Substitutions in a minibinder against a PqqD family protein

The surface this binder covers is mostly a stretch of beta strands, bordered by loops and part of a helix, on a PqqD family protein from Sphingomonadales. It offers exposed backbone, nonpolar side chains and scattered charges. All structures and outcomes described here are computed, and none comes from an experiment.

The target sequence is MPGLQLQNRVVVNPAVLSTAVDGSVVLMDIESGRYFGFDPIATDIWTAIAQPCTIDSLCQDLAARYDAPIEQIRISVLAFLTDLQRKKLIEISPE

The starting design, a 72-residue minibinder, is SPKTRRTLKLRPAEDGGAGQIHANFGRSSSDEIVKSYLEKIKDAFNKELIDERIIDIEFDRDKVELTLTFEQ

Predicted structure:
């Protein structure tokens, strides 16, 4: 089965507590007993997927904000979202 | 209704990939800096919580563990 694709839609898992402090996001997952801290780029991604969006549109928005090639952004975003999916911090749908 | 308190202990995610909250603490890590950051986190979460409040967050440097105290 293939991994995440650019046409997939992603959104934060609403059961996870999160908040932004000093440009970083802190997530607290009461069910797993784990907490997470995000750097500025991860914070931007988390903030952008507070509402459902496609991975493609997320990558395009990041490319408009960061000085990096779009292919590098896509690779990094897919890797990060795959990690979030494995930790059950996001929800994925086909389109 | 009567007030009740509970505590929860949270540990960092095991795998990398996502950022680490302890990195935000770890540089020059005076107790005052850590406490100030935890107060900001507490205040921010309390704006979103409905049925209970976080009244304290403590950080154990050795375990890299947060202990949250909730009150309803």
């Amino acid at each position: 089965m293939p991994g995440l694709q650019l046409q997939n839609r992603v959104v934060v898992n609403p059961a996870v507590l999160s908040t932004a402090v000093d440009g970083s996001v802190v997530l607290m997952d009461i069910e797993s007993g784990r907490y997470f801290g995000f750097d500025p780029i991860a914070t931007d991604i988390w903030t952008a997927i507070a509402q459902p969006c496609t991975i493609d549109s997320l990558c395009q928005d990041l490319a408009a904000r960061y000085d990096a090639p779009i292919e590098q952004i896509r690779i990094s975003v897919l890797a990060f979202l795959t990690d979030l999916q494995r930790k059950k911090l996001i929800e994925i749908s086909p389109e | 209704s009567p007030k009740t308190r509970r505590t929860l202990k949270l540990r960092p995610a095991e795998d990398g990939g996502a950022g680490q909250i302890h990195a935000n603490f770890g540089r020059s890590s005076s107790d005052e800096i850590v406490k100030s950051y935890l107060e900001k986190i507490k205040d921010a979460f309390n704006k979103e919580l409905i049925d209970e409040r976080i009244i304290d967050i403590e950080f154990d440097r050795d375990k890299v563990e947060l202990t949250l105290t909730f009150e309803q």

At the start, the binder's first strand pairs with the target backbone at Gly33 and Tyr35, while its second helix lies across target Leu17, Thr19, Val21, Val26 and Met28. Each variant is made from the best design so far, called the parent, and compared with it.

What does E14G do in the loop after the binder's first strand? It leaves computed binding about the same, so the starting design remains the parent. Binder Glu14 rests against target Arg34 and forms a salt bridge with it, whereas glycine makes no lasting contact. The backbone hydrogen bond from binder Pro12 to that arginine also disappears, suggesting that these interactions are dispensable in this parent.

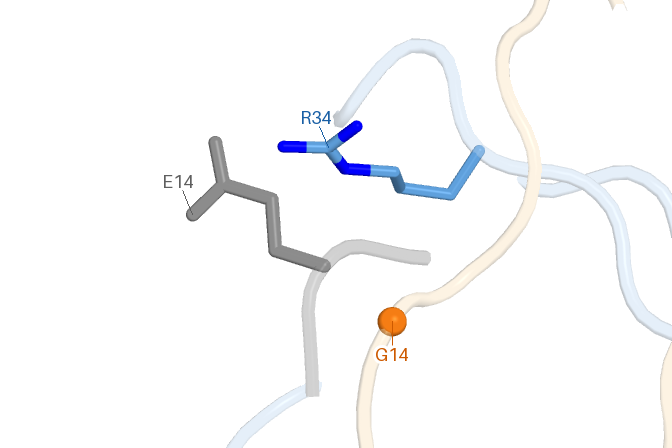
E14G beside target Arg34, with the old side chain in gray, the new one in orange and target residues in blue. These views use one predicted model apiece and draw its polar contacts as dashes; the text goes by what most predictions agree on, which may be fewer bonds.

How does R11I fare in the first strand? The variant ranks about level and is not kept. Isoleucine removes a positive charge near target Arg34 and lies against that side chain. Both residues hydrogen-bond through their backbone to target Gly33 and Tyr35, which may matter more than relieving the repulsion.

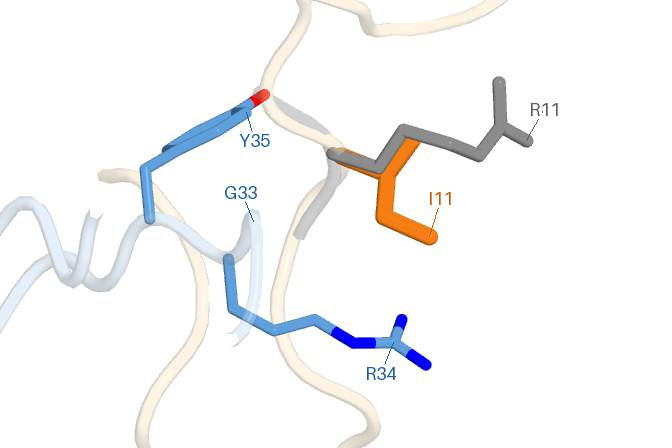
R11I with target Gly33, Arg34 and Tyr35.

What happens with A13P in the adjoining loop? Computed binding goes up, and this variant becomes the parent. Binder Ala13 touches target Phe36 and shares a backbone hydrogen bond with Tyr35. Proline gives up that bond but contacts both Phe36 and Lys87 of the target, while binder Ile21 also reaches Phe36. The proline ring restricts the backbone and may hold the loop in a shape that suits this surface.

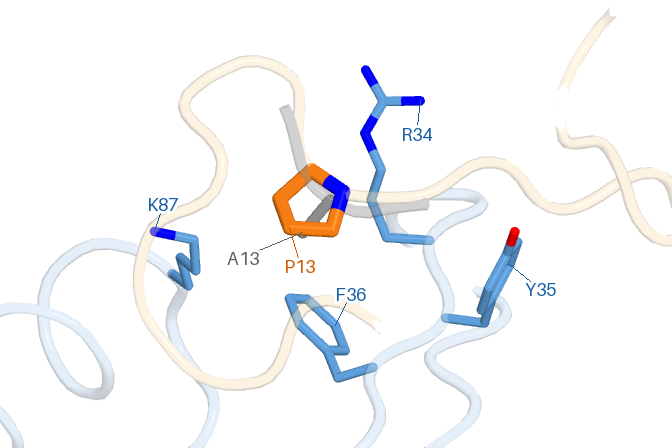
A13P with target Arg34, Tyr35, Phe36 and Lys87.

Does E48V, in the second helix, change the ranking? It ranks higher and is carried forward with A13P. Binder Glu48 only grazes target Ser18 and Thr19, and valine only grazes Ser18. Binder Ile41 also loses its contact with target Val26. The substitution removes a charge at the rim of the interface, but the contacts do not explain the gain.

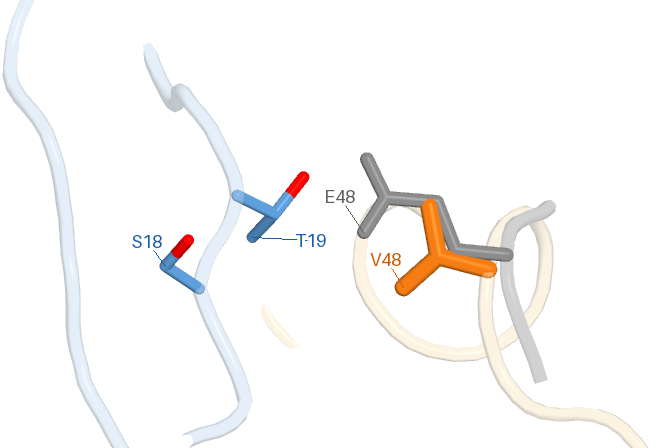
E48V near target Ser18 and Thr19.

What comes of P12L, just past the first strand? Predicted binding holds steady, and the parent keeps Pro12. Leucine lies against target Tyr35 as proline does. Elsewhere, binder Ile41 gains contact with that tyrosine while binder Val64 loses a backbone hydrogen bond to it, among other shifts that may roughly cancel.

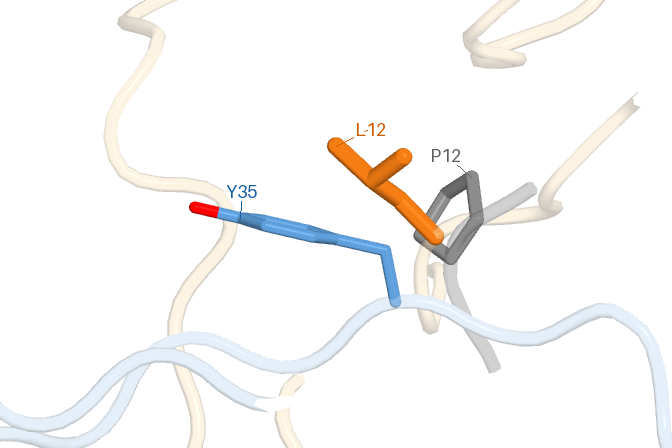
P12L beside target Tyr35.

How does I21V in the first helix compare? It ranks about the same and is set aside. Binder Ile21 contacts target Phe36, Phe38 and Lys87, while the smaller valine meets Tyr35 instead. One set of nonpolar contacts appears able to stand in for the other.

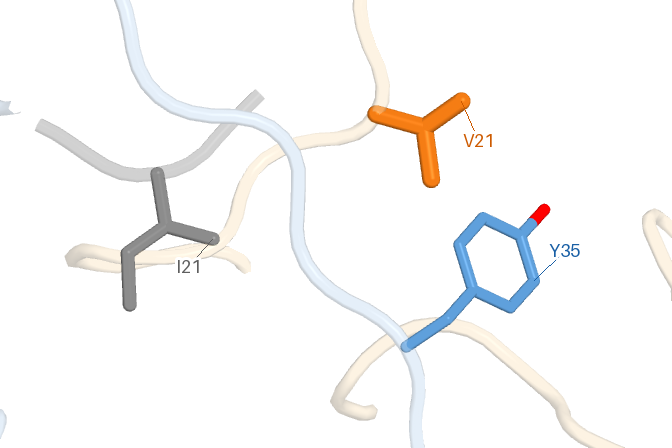
I21V near target Tyr35, with the old binder laid onto the new pose.

What is the effect of an aromatic ring in the loop, through P12Y? The variant is a poorer predicted binder, so the parent stands. Binder Tyr12 keeps the contact with target Tyr35 and adds Phe36, so its own contacts do not account for the drop. Since leucine is tolerated in the same parent, the bulk of the ring is a likelier cause than the loss of proline.

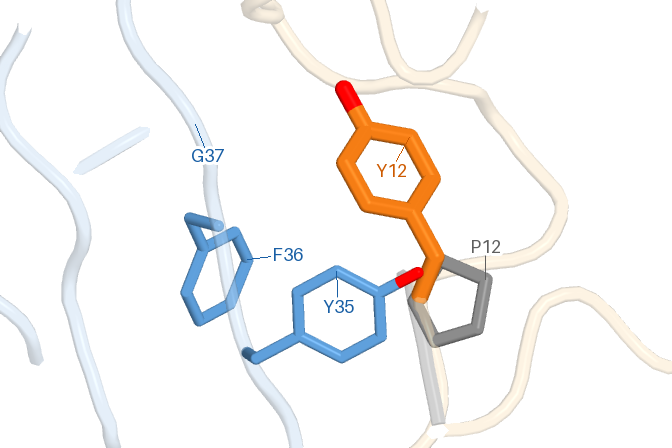
P12Y with target Tyr35, Phe36 and Gly37.

What does reversing a charge with R11E do? Computed binding goes down sharply, and Arg11 stays in the parent. Glutamate forms a salt bridge with target Arg34 and touches Phe36 and Lys87, but its backbone bonds only to Tyr35, no longer to Gly33. Neighboring binder Leu10 also loses target Met28 and Gly33. Isoleucine preserves the strand pairing at no cost, so disturbed pairing probably outweighs the new charge attraction.

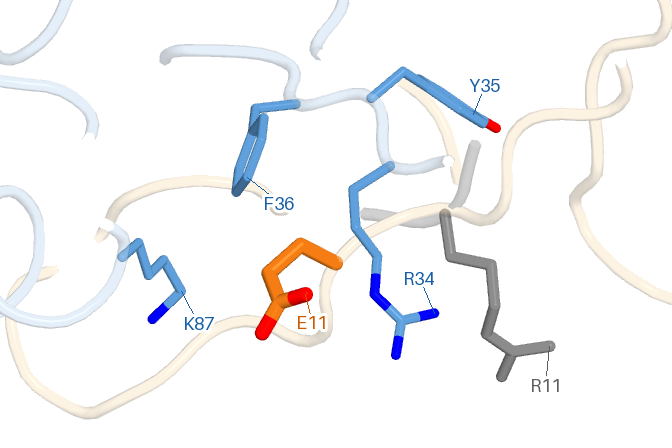
R11E with target Arg34, Tyr35, Phe36 and Lys87, the old binder laid onto the new pose.

How do P12R and D15Y fare together? The pair ranks far lower, and neither is kept. Binder Arg12 still lies against target Tyr35. Binder Asp15 sits near the like charge of target Asp83 but forms a salt bridge with Lys87, which tyrosine merely brushes. Losing that bridge or reshaping the loop could be costly, though the two substitutions cannot be judged separately.

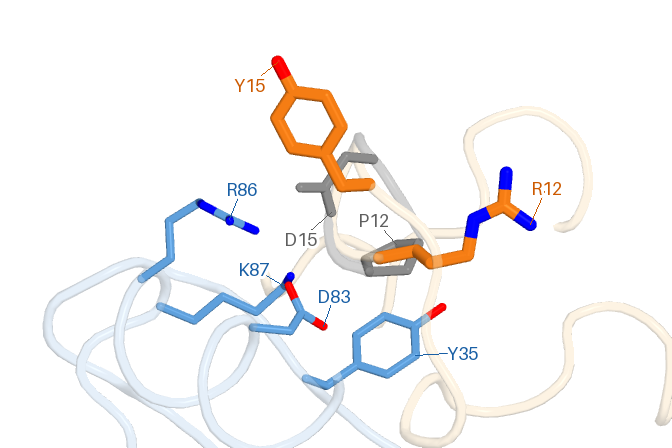
P12R and D15Y with target Tyr35, Asp83, Arg86 and Lys87.

What follows from H22L in the first helix? This is a far better predicted binder and becomes the parent, retaining A13P and E48V. Binder His22 makes a backbone hydrogen bond with target Gly37 and touches Asp39. Leucine instead settles against target Val26 and Tyr35, and binder Pro12 regains its backbone hydrogen bond to target Arg34. A nonpolar side chain covering this hydrophobic patch plausibly seats the helix more favorably.

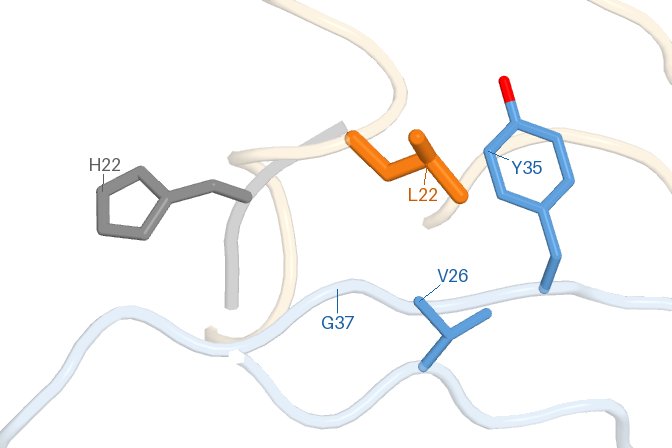
H22L with target Val26, Tyr35 and Gly37, the old binder laid onto the new pose.

Does the neighboring substitution A23S matter? The ranking hardly moves, and the parent keeps Ala23. Alanine and serine both touch target Tyr35, so either small side chain seems to fit, with no evident benefit from the hydroxyl.

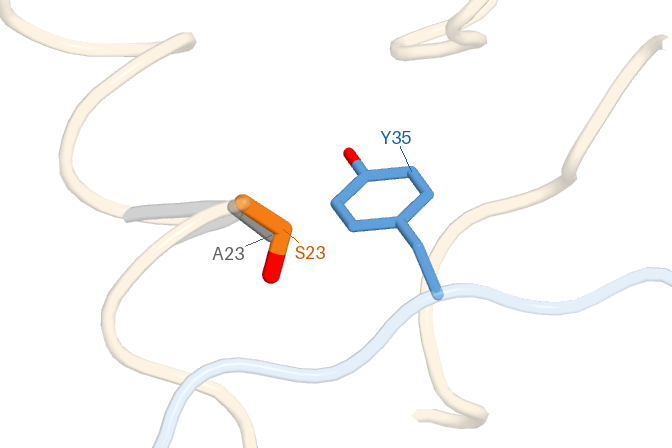
A23S beside target Tyr35.

What do I21Y and G26L do together in the first helix? Computed binding goes up, and both join the parent. Like the isoleucine it replaces, binder Tyr21 bonds through its backbone to target Gly37 and contacts Phe38 and Asp39. Binder Leu26 reaches target Tyr35, where glycine has no stable contact. Leucine may both cover more of that ring and steady the helix, but neither substitution is tested alone, so the credit belongs to the pair.

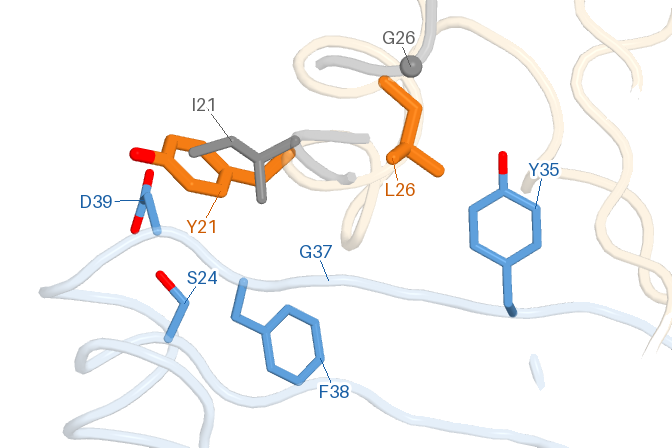
I21Y and G26L with target Ser24, Tyr35, Gly37, Phe38 and Asp39.

How does this parent respond to P12V? The variant ranks lower and is dropped. Valine still touches target Tyr35 but lacks proline's backbone hydrogen bond to Arg34. Binder Glu14 loses its salt bridge to that arginine, and binder Ala18 no longer rests on target Phe80 and Asp83. Because E14G sheds the same Arg34 interactions harmlessly in the starting design, a wider disturbance of the loop by the beta-branched valine is the more plausible cause.

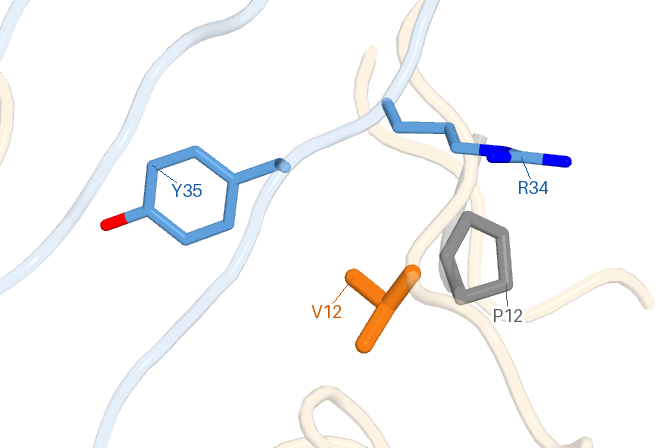
P12V with target Arg34 and Tyr35.

Where does R11L rank? It comes out about even with the parent, which is retained. Leucine loses the contact and charge repulsion with target Arg34 while preserving the backbone bonds to Gly33 and Tyr35. Together with R11I and R11E, this suggests that the side chain can vary as long as the strand pairing survives.

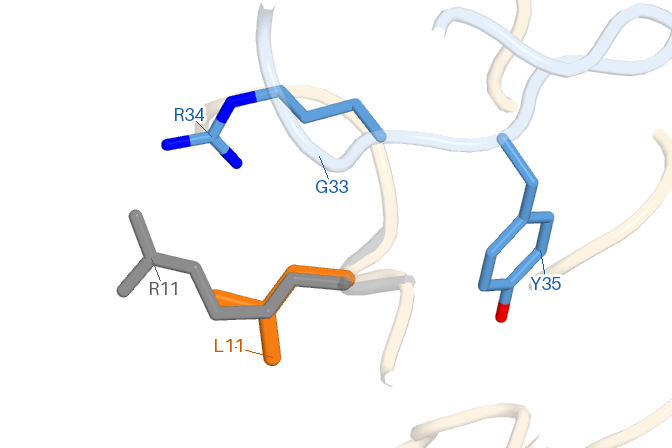
R11L with target Gly33, Arg34 and Tyr35.

What results from combining E14D and L22P? The variant is a much poorer predicted binder, and neither substitution is carried forward. Binder Asp14 maintains the salt bridge with target Arg34. Binder Pro22 touches target Tyr35, Phe36 and Gly37 but loses leucine's contact with Val26, and proline tends to disrupt helices. With position 14 tolerating even glycine earlier, L22P is the likelier cause, although this variant does not isolate it.

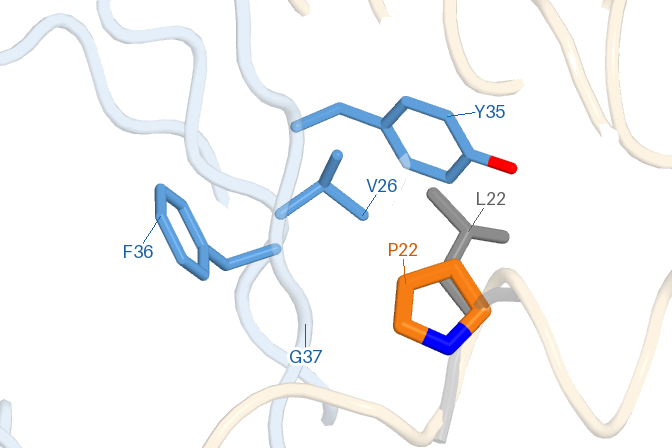
L22P with target Val26, Tyr35, Phe36 and Gly37.

What does Y37M change in the second helix? Computed binding is essentially unchanged, so the parent stays. Binder Tyr37 lies against target Val21 and Asp22 and hydrogen-bonds to the Val21 backbone, whereas methionine only skims both. These contacts may contribute little, or gains elsewhere, such as a salt bridge from binder Glu14 to target Arg86, may compensate.

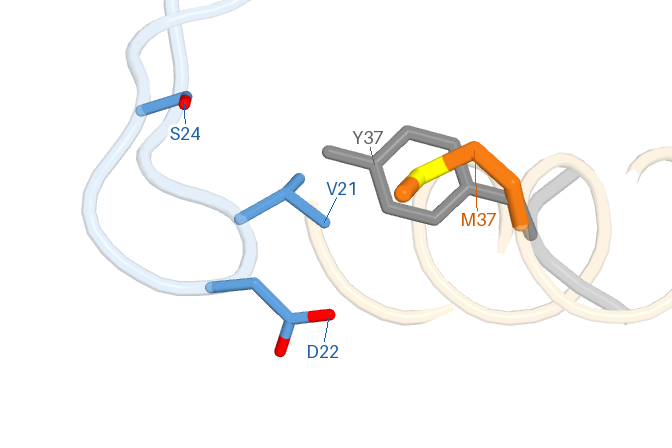
Y37M with target Val21, Asp22 and Ser24.

How does F45D, further along that helix, fare? It ranks lower, and the parent keeps Phe45. The phenylalanine ring spans target Leu17, Ser18, Thr19, Val26 and Met28, while aspartate makes no persistent contact. Binder Ala44 also stops resting on target Thr19. A short, charged side chain is probably ill suited to this largely nonpolar patch.

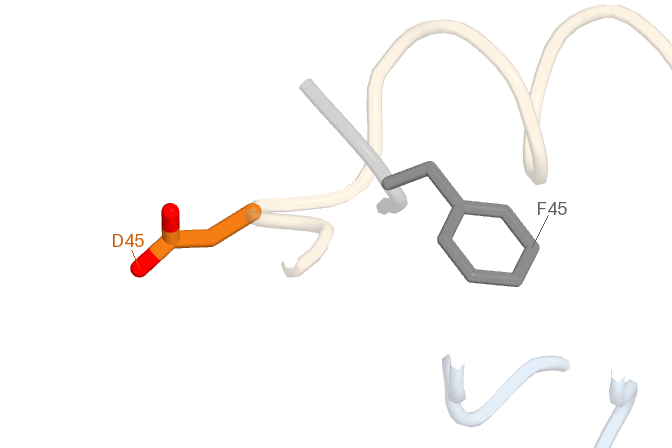
F45D with the old binder laid onto the new pose and no target residues drawn.

The best design overall carries A13P, I21Y, H22L, G26L and E48V. It ranks far higher than the start, and its interface is predicted with confidence.

Its sequence is SPKTRRTLKLRPPEDGGAGQYLANFLRSSSDEIVKSYLEKIKDAFNKVLIDERIIDIEFDRDKVELTLTFEQ

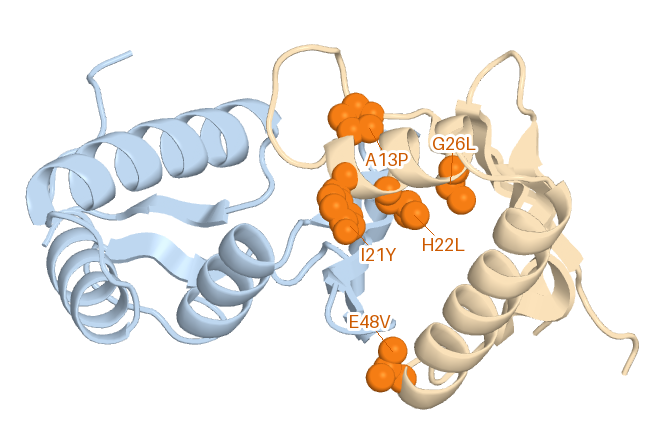
The whole final complex, with the target in pale blue, the binder in pale orange and side chains that differ from the start as orange spheres.

Against this target, the predictions favor a binder that pairs with the exposed backbone and covers the nonpolar face beside it. Binder position 11 bonds to target Gly33 and Tyr35 equally well with arginine, isoleucine or leucine, and positions 19 and 21 bond to target Gly37. Hydrophobic side chains are favored at position 22, where leucine covers target Val26 and Tyr35, and at position 45, where phenylalanine covers the patch around target Leu17 and Met28. The predictions also favor binder Tyr21 and Leu26 as a pair, proline at 13 and, for unclear reasons, valine at 48. Nothing tried at 12 outranks proline, while positions 14, 23 and 37 show some tolerance.

They disfavor glutamate at binder position 11, tyrosine or valine at 12, aspartate at 45, and the combinations P12R with D15Y and E14D with L22P. Across these variants, intact strand pairing and well-placed hydrophobic side chains appear to do more for predicted binding than matching the charge of target Arg34.